User: The target is a bacterial ferredoxin: MAFVVAEPCIKCKYTDCVEVCPVDCFHEGPNFLVIDPDECIDCTLCEPECPVTAIFREEELPEKWEHYTELNADLSQDWPVITEQKDPPPDADEWAEVEEKYEHLER

The starting antibody Fv, numbered sequentially along each chain, is: VH: QITLKESGPTLVKPTQTLTLTCTFSGFSLANDVIMVSWIRQPPGKALEWLALIIDKKVLLNNPSLKSRLTVTKDTSKNQVVLTMTNMDPVDTATYYCARRAGLGYFDYWGQGTLVTVSS VL: DIQMTQSPSSLSTSVGDRVTITCRASQGIYSRLAWYQQKPGKAPKLLIYEASTLQSGVASRFSGSGSGTDFTFTISSLQPEDVATYFCQQSYSYSSTFGQGTKLEIK

This is the structural model for those sequences.
């Protein structure tokens, strides 16, 4: 089982979670992060670090976001690894409490 | 068979530095990603988590003790070492090393070592 | 910091009786709770993880239930060898916290 980055990360991309990942399983897109499920070791360290509570254990992922499991697996194959925390996008705070952000995902 | 064993001094004077070693068998720290915590228990009190080490890159410490704790891993000796500075009588406790399972519980424990801090 | 409040602090009952111990978390932790048994002078022994999963080699009279904030540990029929202190532990965050313990004795 792995952890999954879900919708709250879209347009926020705070990257606090990246600093605590011992296996560097995060991959970055333009406005979203994903976890490579084959590299994740289920250590739970990243989950509490997310300011917008976007990271879930796969089996605890809300039903409305279950499609993010496959999305993380797919995008992690295409997107580059991120190993260090970066500044979030300038407008991240404006999007932190916005819902239904899937349409805003940038591939 | 997986075992953990704590070793180190049982008596330490206030202000001194404590060094404890946890030695593993049945696992390889060189070949496996093993999560290890140090946990202490003052006499008659609740367990208190001290630190977690996964590899040389990731080390997490109890925030209330953060500046006093150092944990290192020696894969060649299959050991994890806790160093705790500026010991005080309130630090008197039994110190355990334990394996942290991926889901955050502790399935293997050392027998523990009582460390008394007294002048 | 997630506080674990355990009740009762001590319990005295008879062999064969049903024992119930509760643990409450200061925030939701899903089912990420473990129960331990500790006898005097010994290290804790894991009995139950993920709220309800029995650890291998543990007697079937031990059980756990609950999710969210309220958790229950049960011994279906108390045996003499069950005299010990029992602790809950939240396994939700890396900064693990433990309940203060319930000392179980036989009348």
């Amino acid at each position: 089982m792995a952890f999954v980055v879900a919708e709250p990360c879209i347009k926020c991309k705070y990257t606090d979670c990246v600093e605590v990942c011992p296996v560097d399983c995060f991959h970055e897109g333009p406005n979203f992060l994903v976890i490579d499920p084959d590299e994740c070791i289920d250590c739970t360290l990243c989950e509490p670090e997310c300011p917008v509570t976007a990271i879930f254990r796969e089996e605890e992922l809300p039903e409305k976001w279950e499609h993010y499991t496959e999305l993380n697996a797919d995008l992690s194959q295409d997107w580059p690894v991120i190993t260090e925390q970066k500044d979030p996008p300038p407008d991240a705070d404006e999007w932190a409490e916005v819902e239904e952000k899937y349409e805003h995902l940038e591939r | 068979q997986i075992t953990l064993k704590e070793s180190g001094p049982t008596l330490v004077k206030p202000t001194q530095t404590l060094t404890l070693t946890c030695t593993f068998s049945g696992f390889s720290l060189a070949n496996d990603v093993i999560m290890v915590s140090w946990i202490r228990q003052p006499p008659g009190k609740a367990l208190e988590w001290l630190a977690l080490i996964i590899d040389k890159k990731v080390l997490l410490n109890n925030p209330s003790l953060k500046s006093r704790l150092t944990v290192t891993k020696d894969t060649s000796k299959n050991q994890v070492v806790l160093t705790m500075t500026n010991m005080d009588p309130v630090d008197t406790a039994t110190y355990y090393c334990a394996r942290r399972a991926g889901l955050g519980y502790f399935d293997y424990w050392g027998q523990g070592t009582l460390v008394t801090v007294s002048s | 910091d997630i506080q674990m409040t355990q009740s009762p602090s001590s319990l005295s009952t008879s062999v064969g009786d049903r024992v119930t111990i509760t643990c409450r978390a200061s925030q939701g932790i899903y089912s990420r709770l473990a129960w331990y048994q500790q006898k005097p002078g010994k290290a804790p022994k894991l009995l139950i993880y993920e709220a309800s999963t029995l650890q291998s080699g543990v007697a079937s009279r031990f059980s756990g239930s609950g999710s969210g904030t309220d958790f229950t540990f049960t011994i279906s029929s108390l045996q003499p060898e069950d005299v010990a202190t029992y602790f809950c532990q939240q396994s939700y965050s890396y900064s693990s916290t433990f309940g203060q313990g319930t000392k179980l004795e036989i009348k």

All structures and binding outcomes here are computed predictions, not measurements.

Does heavy-chain R100M+L103G weaken binding?

Reply: No, it strengthens predicted binding, and this variant becomes the reference. Heavy-chain R100 hydrogen-bonds to target T44 and the C43 backbone, whereas methionine only grazes C43. Heavy-chain L103 brushes target D42 and R57, while glycine hydrogen-bonds to D42 through its backbone. Heavy-chain M35 also gains packing against target I41. Shedding bulk may let the loop settle closer, though neither replacement can be credited alone.

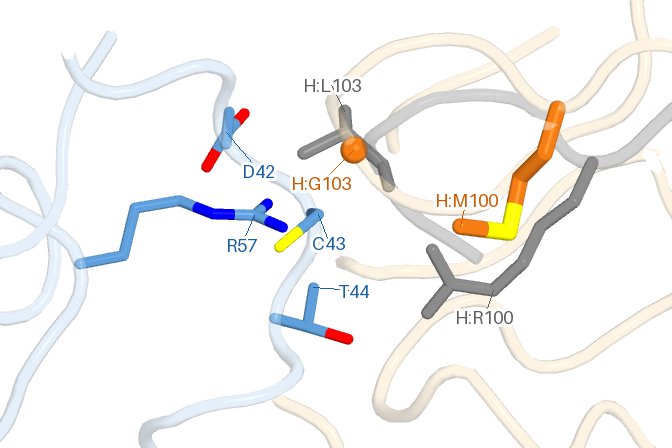
Heavy-chain R100M+L103G, with old side chains gray, new ones orange, and target D42, C43, T44 and R57 blue. Throughout, dashed lines are the polar contacts of just the one model drawn; some don't hold up in repeat predictions, and the text doesn't count them.

User: Does heavy-chain L59Y with light-chain R32N+Y92S leave affinity intact?

Reply: No, predicted affinity drops sharply. In the reference, heavy-chain L59 rests against target L45, light-chain R32 forms salt bridges with target E47 and E60, and light-chain Y92 makes little contact. The variant has no reliable placement, so blaming the lost positive charge is only an inference.

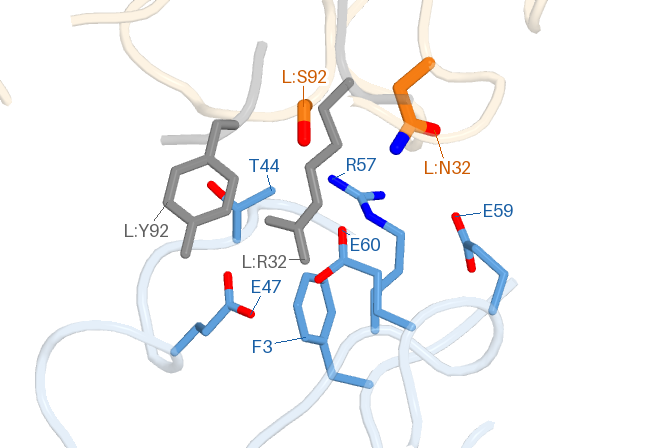
Light-chain R32N+Y92S near target F3, E47, R57 and E60.

User: Which binds more strongly, heavy-chain I54T+M100E+F106Y or the reference?

Reply: The reference, by a wide predicted margin. Heavy-chain I54 covers target P22, C43 and L45, while threonine keeps only P22. Heavy-chain E100 and Y106 make no lasting contact, and G103 loses a hydrogen bond to target D42. Glutamate may be unwelcome beside this acidic, partly nonpolar surface.

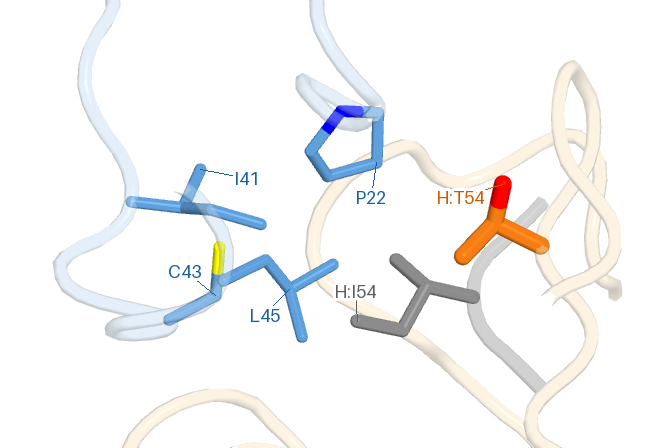
Heavy-chain I54T beside target P22, I41, C43 and L45.

User: Is binding preserved, improved or reduced following heavy-chain K57Y with light-chain R32Y?

Reply: Greatly reduced, in the prediction. At heavy-chain 57, tyrosine keeps lysine's hydrogen bond to the target E19 backbone. At light-chain 32, it trades salt bridges with target E47 and E60 for a hydrogen bond to E59. The antibody shifts, and heavy-chain G103 loses its bonds to target D42. A neutral ring seems a poor substitute for arginine between these carboxylates.

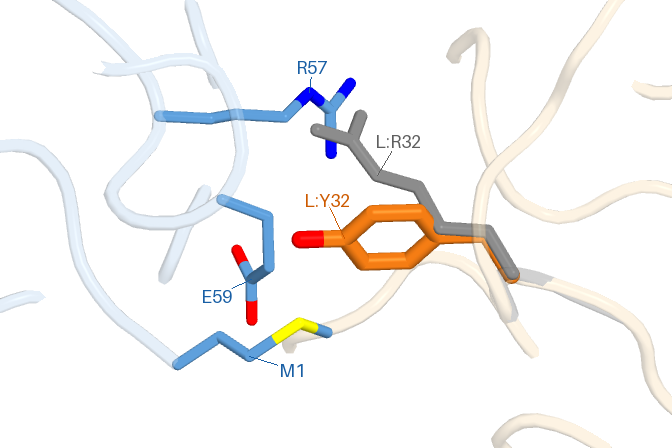
Light-chain R32Y near target M1, R57 and E59, with the old binder overlaid on the new pose.

User: Does light-chain S31G+Y92D weaken binding?

Reply: Yes, predicted binding is much weaker. In the reference, light-chain S31 only skims target E60, and light-chain Y92 skims target T44 and E47. Aspartate might repel E47 and glycine might loosen the loop, but the variant yields no dependable structure to check.

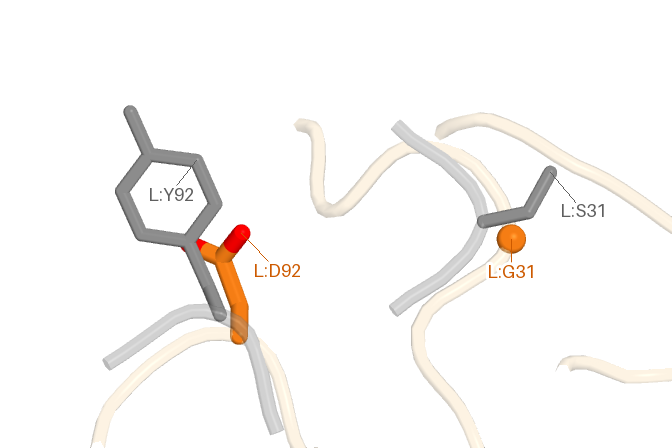
Light-chain S31G+Y92D, with no target residue near enough to draw.

User: Does heavy-chain I54T with light-chain Y92R+S93G leave affinity intact?

Reply: Predicted affinity actually increases, making this the new reference. The replaced residues' own contacts hardly explain it: heavy-chain T54 packs less than isoleucine, light-chain R92 merely grazes target E47, and light-chain G93 loses serine's faint touch on target T44.

The gain may lie nearby, as heavy-chain L52 now meets target L45 and heavy-chain K56 hydrogen-bonds to the backbones of target V18 and T83. Arginine's charge may also suit the acidic surface. Evidently I54T, part of an earlier losing variant, is tolerable in this company.

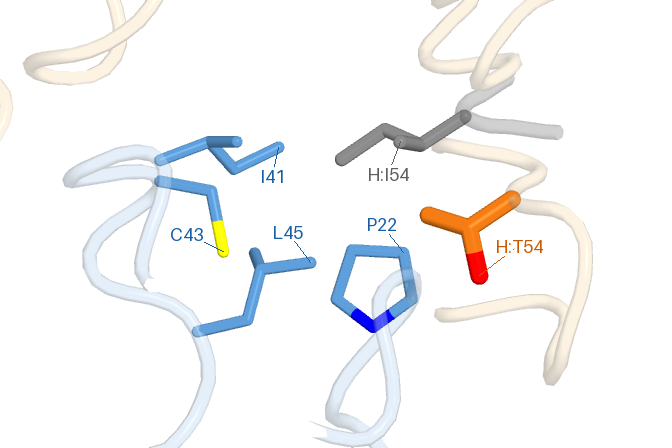
Heavy-chain I54T with target P22, I41, C43 and L45.

User: How does heavy-chain K56G+G104H with light-chain E50D rank against the reference?

Reply: The reference is predicted to bind far more strongly. Glycine removes heavy-chain K56's salt bridge with target D24 and its bonds to target V18 and T83. Heavy-chain H104 adds only glancing contact, and light-chain D50 retains the salt bridge with target R57. The missing lysine is the likeliest cause.

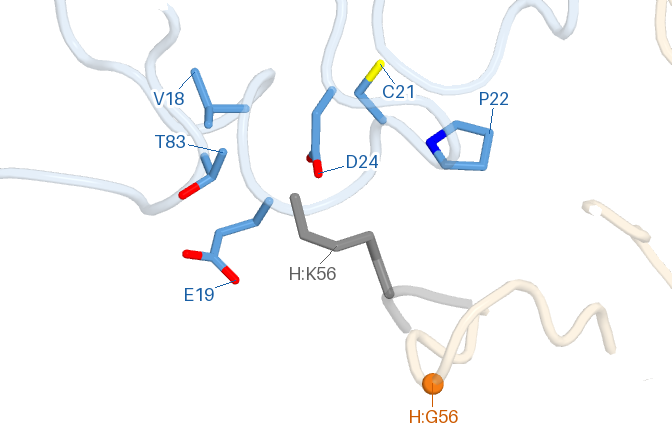
Heavy-chain K56G near target V18, D24 and T83.

User: What happens to binding following heavy-chain K56G with light-chain R32N+E50A?

Reply: Predicted binding is severely reduced, with no trustworthy pose. These replacements strip away the side chains that pair with target D24, E47, E60 and R57. Those complementary charges probably help orient the antibody, although their separate shares are unknown.

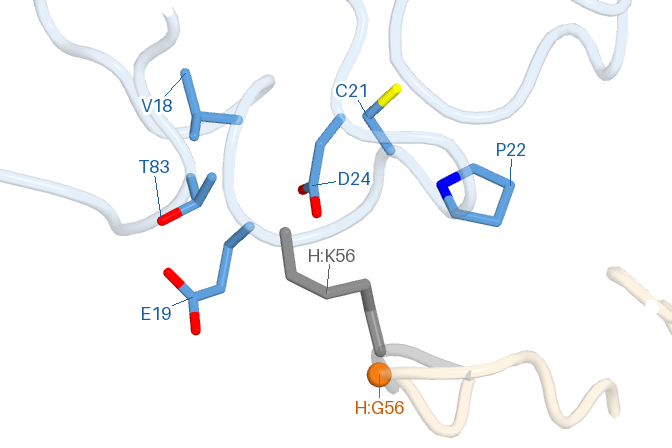
Heavy-chain K56G overlaid on the reference pose, near target V18, D24 and T83.

User: Does heavy-chain T54I+M100I weaken binding?

Reply: Yes, modelled binding falls steeply. Heavy-chain I54 regains packing on target P22 and L45, but heavy-chain I100 loses the contact methionine now makes with L45. Heavy-chain M35 also lets go of target I41, and heavy-chain K56 of target V18 and T83. Isoleucine, branched near the backbone, may fit position 100 less well than flexible methionine, or the extra bulk at 54 may displace its neighbours.

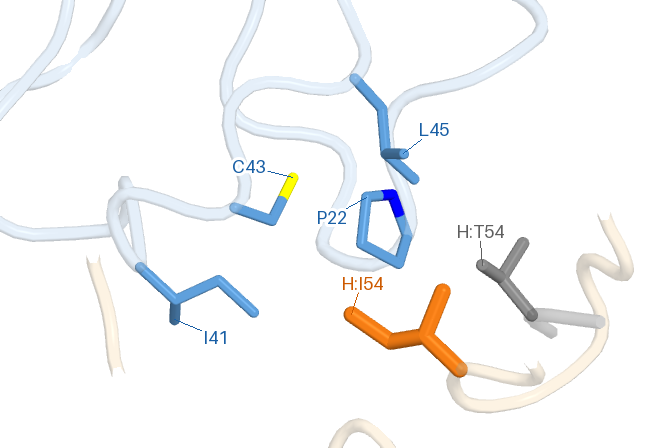
Heavy-chain T54I beside target P22, I41, C43 and L45.

User: Is affinity intact after heavy-chain M35F with light-chain Y30H+E50Q?

Reply: No, computed affinity drops a long way. In the reference, heavy-chain M35 nestles against target I41 and C43, light-chain Y30 lies on target E60, and light-chain E50 pairs with target R57. A rigid ring could crowd the first site while glutamine gives up the salt bridge, but the variant's placement is too uncertain to tell.

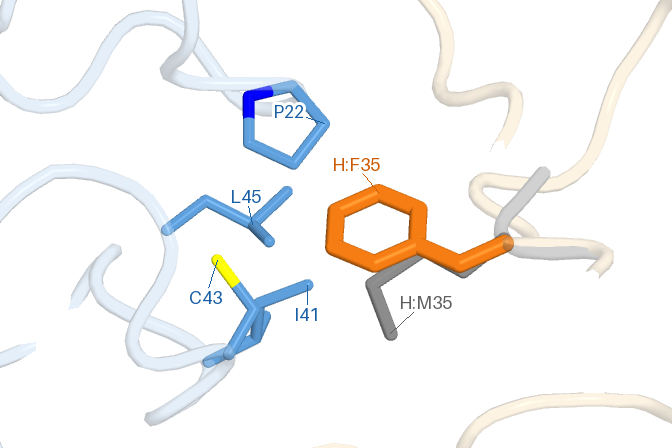
Heavy-chain M35F overlaid on the reference pose, near target P22, I41, C43 and L45.

User: Rank heavy-chain D55N with light-chain S91A+S96A against the reference: which binds more strongly?

Reply: The variant is predicted to be stronger and becomes the reference. Heavy-chain D55 scarcely reaches target P22, whereas asparagine packs against it and hydrogen-bonds to its backbone. An amide can donate a hydrogen bond that a carboxylate cannot. Light-chain 91 still just brushes target T44, and light-chain 96 stays out of contact, though the alanines could help indirectly.

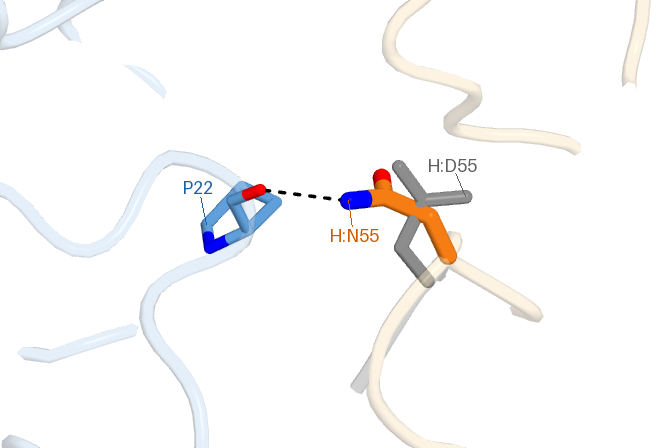
Heavy-chain D55N beside target P22.

User: Is binding preserved, improved or reduced following heavy-chain M35F+L59R with light-chain Y30H?

Reply: Reduced, according to the prediction. Heavy-chain F35 adds target P22 and L45 to methionine's contacts. Heavy-chain R59 replaces leucine's faint contacts with a salt bridge to target E49 and a hydrogen bond to the L45 backbone. Light-chain H30 still lies on target E60. These richer contacts do not explain the loss.

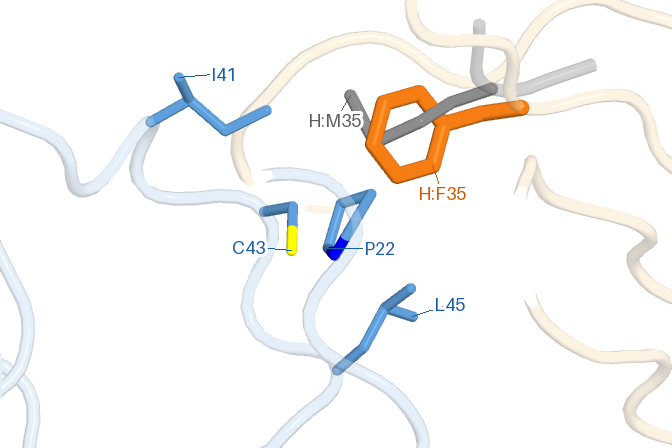
Heavy-chain M35F among target P22, I41, C43 and L45.

User: Does light-chain R32Y+E50V weaken binding?

Reply: Yes, it is predicted to. Light-chain Y32 again hydrogen-bonds to target E59 in place of arginine's bridges to E47 and E60, and valine abandons the bridge to target R57. The antibody shifts, gaining some heavy-chain contacts and losing others. The new arrangement apparently cannot repay the lost charge pairs.

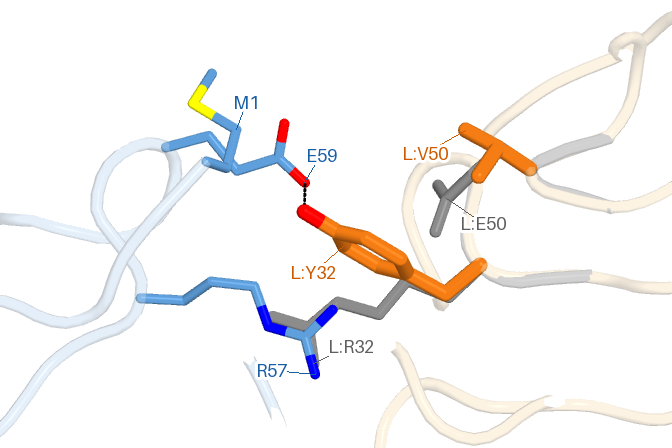
Light-chain R32Y+E50V near target M1, R57 and E59, with the old binder overlaid on the new pose.

User: Does heavy-chain D32N+N55D leave affinity intact?

Reply: Yes, predicted affinity is about the same, and the reference stays. Heavy-chain 32 has no stable contact either way. Returning heavy-chain 55 to aspartate gives up the hydrogen bond and packing with target P22 at little apparent cost, which cautions against crediting the earlier gain to asparagine alone.

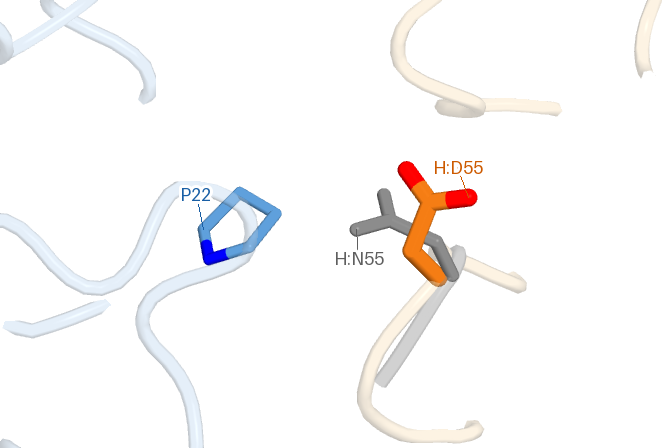
Heavy-chain N55D beside target P22.

User: Which binds more strongly, heavy-chain K56N with light-chain Y30K, or the reference?

Reply: The reference is far stronger in the prediction. Heavy-chain N56 only grazes target P22 and V23, losing lysine's links to V18, D24 and T83. Light-chain K30 gives up tyrosine's packing on target E60, and the pose moves, shedding contacts with target P22 and L45. Asparagine probably lacks the reach and charge this heavy-chain site needs, though both replacements may contribute.

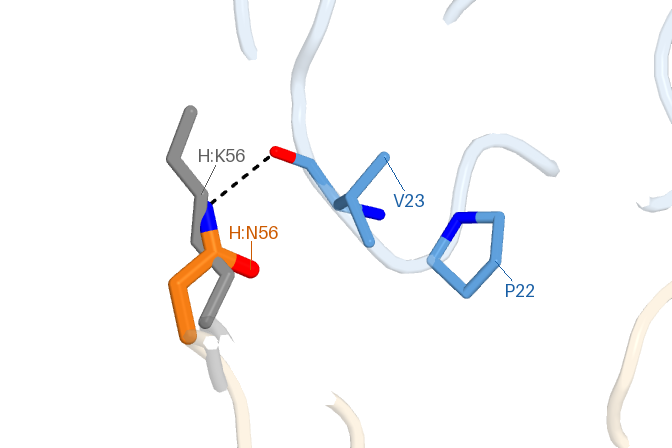
Heavy-chain K56N near target P22 and V23, with the old binder overlaid on the new pose.

User: How does binding fare following heavy-chain V33P+M35E+G102L?

Reply: It is predicted to be greatly reduced, and no convincing pose emerges. In the reference, heavy-chain V33 sits against target P22 and V23, heavy-chain M35 against target I41 and C43, and heavy-chain G102 close to target I41 and D42. Burying glutamate in this largely nonpolar patch could be costly, while proline may distort one loop and leucine crowd another.

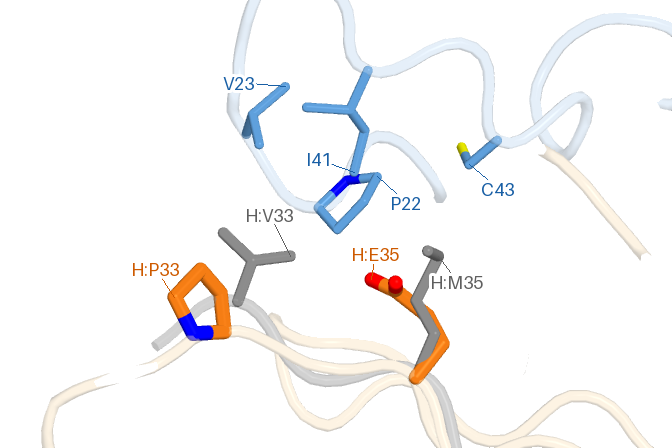
Heavy-chain V33P+M35E overlaid on the reference pose, near target P22, V23, I41 and C43.

User: Does heavy-chain G103L with light-chain Y30N+E50D weaken binding?

Reply: No, predicted binding looks unaffected, so the reference stands. Heavy-chain L103 keeps the backbone hydrogen bond with target D42 and adds packing on D42 and R57, so glycine is not required for that bond. Light-chain N30 still contacts target E60, adding a hydrogen bond, and light-chain D50 still pairs with target R57. Keeping these interactions may be why little changes.

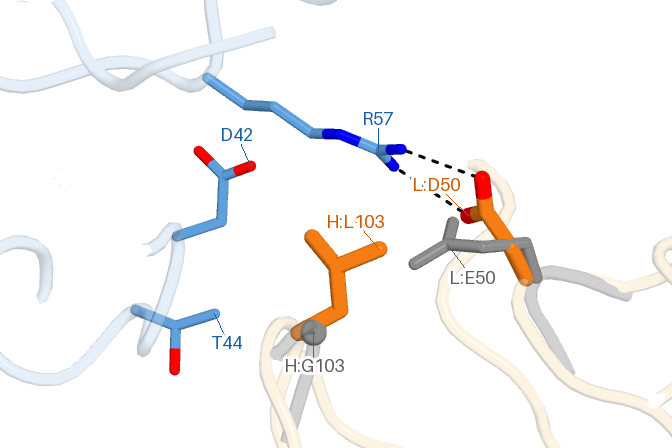
Heavy-chain G103L and light-chain E50D near target D42, T44 and R57.

User: Which design is best overall, and what does this target want from a binder?

Reply: The best carries heavy-chain I54T+D55N+R100M+L103G and light-chain S91A+Y92R+S93G+S96A. It has a confidently modelled interface and is predicted to bind far better than the start.

Its sequence is: VH: QITLKESGPTLVKPTQTLTLTCTFSGFSLANDVIMVSWIRQPPGKALEWLALITNKKVLLNNPSLKSRLTVTKDTSKNQVVLTMTNMDPVDTATYYCARMAGGGYFDYWGQGTLVTVSS VL: DIQMTQSPSSLSTSVGDRVTITCRASQGIYSRLAWYQQKPGKAPKLLIYEASTLQSGVASRFSGSGSGTDFTFTISSLQPEDVATYFCQQARGYSATFGQGTKLEIK

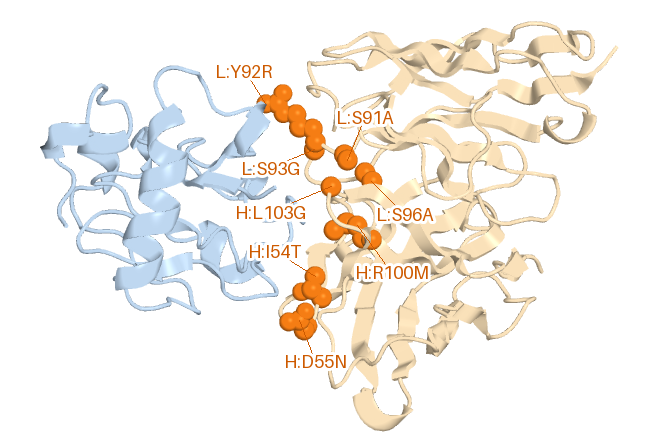
The whole final complex, with the target pale blue, the binder pale orange, and side chains that differ from the start as orange spheres.

The predictions favor a nonpolar centre flanked by matched charges, although every variant combines replacements, so individual roles are inferred. In the centre, heavy-chain V33, M35, L52 and M100 supply aliphatic or flexible side chains for target P22, V23, I41, C43 and L45, while the backbone of heavy-chain 103 bonds to target D42.

Around it, they favor a long positive side chain at heavy-chain 56 for target D24 and the V18 and T83 backbones, arginine at light-chain 32 for target E47 and E60, and an acid at light-chain 50 for target R57. Heavy-chain 55 and 103 allow some variety, and light-chain 30 can meet target E60 with tyrosine or asparagine.

Variants that remove those flanking charges, put glutamate at heavy-chain 35 or 100, or place phenylalanine at heavy-chain 35 are all predicted to bind worse, even when they add contacts.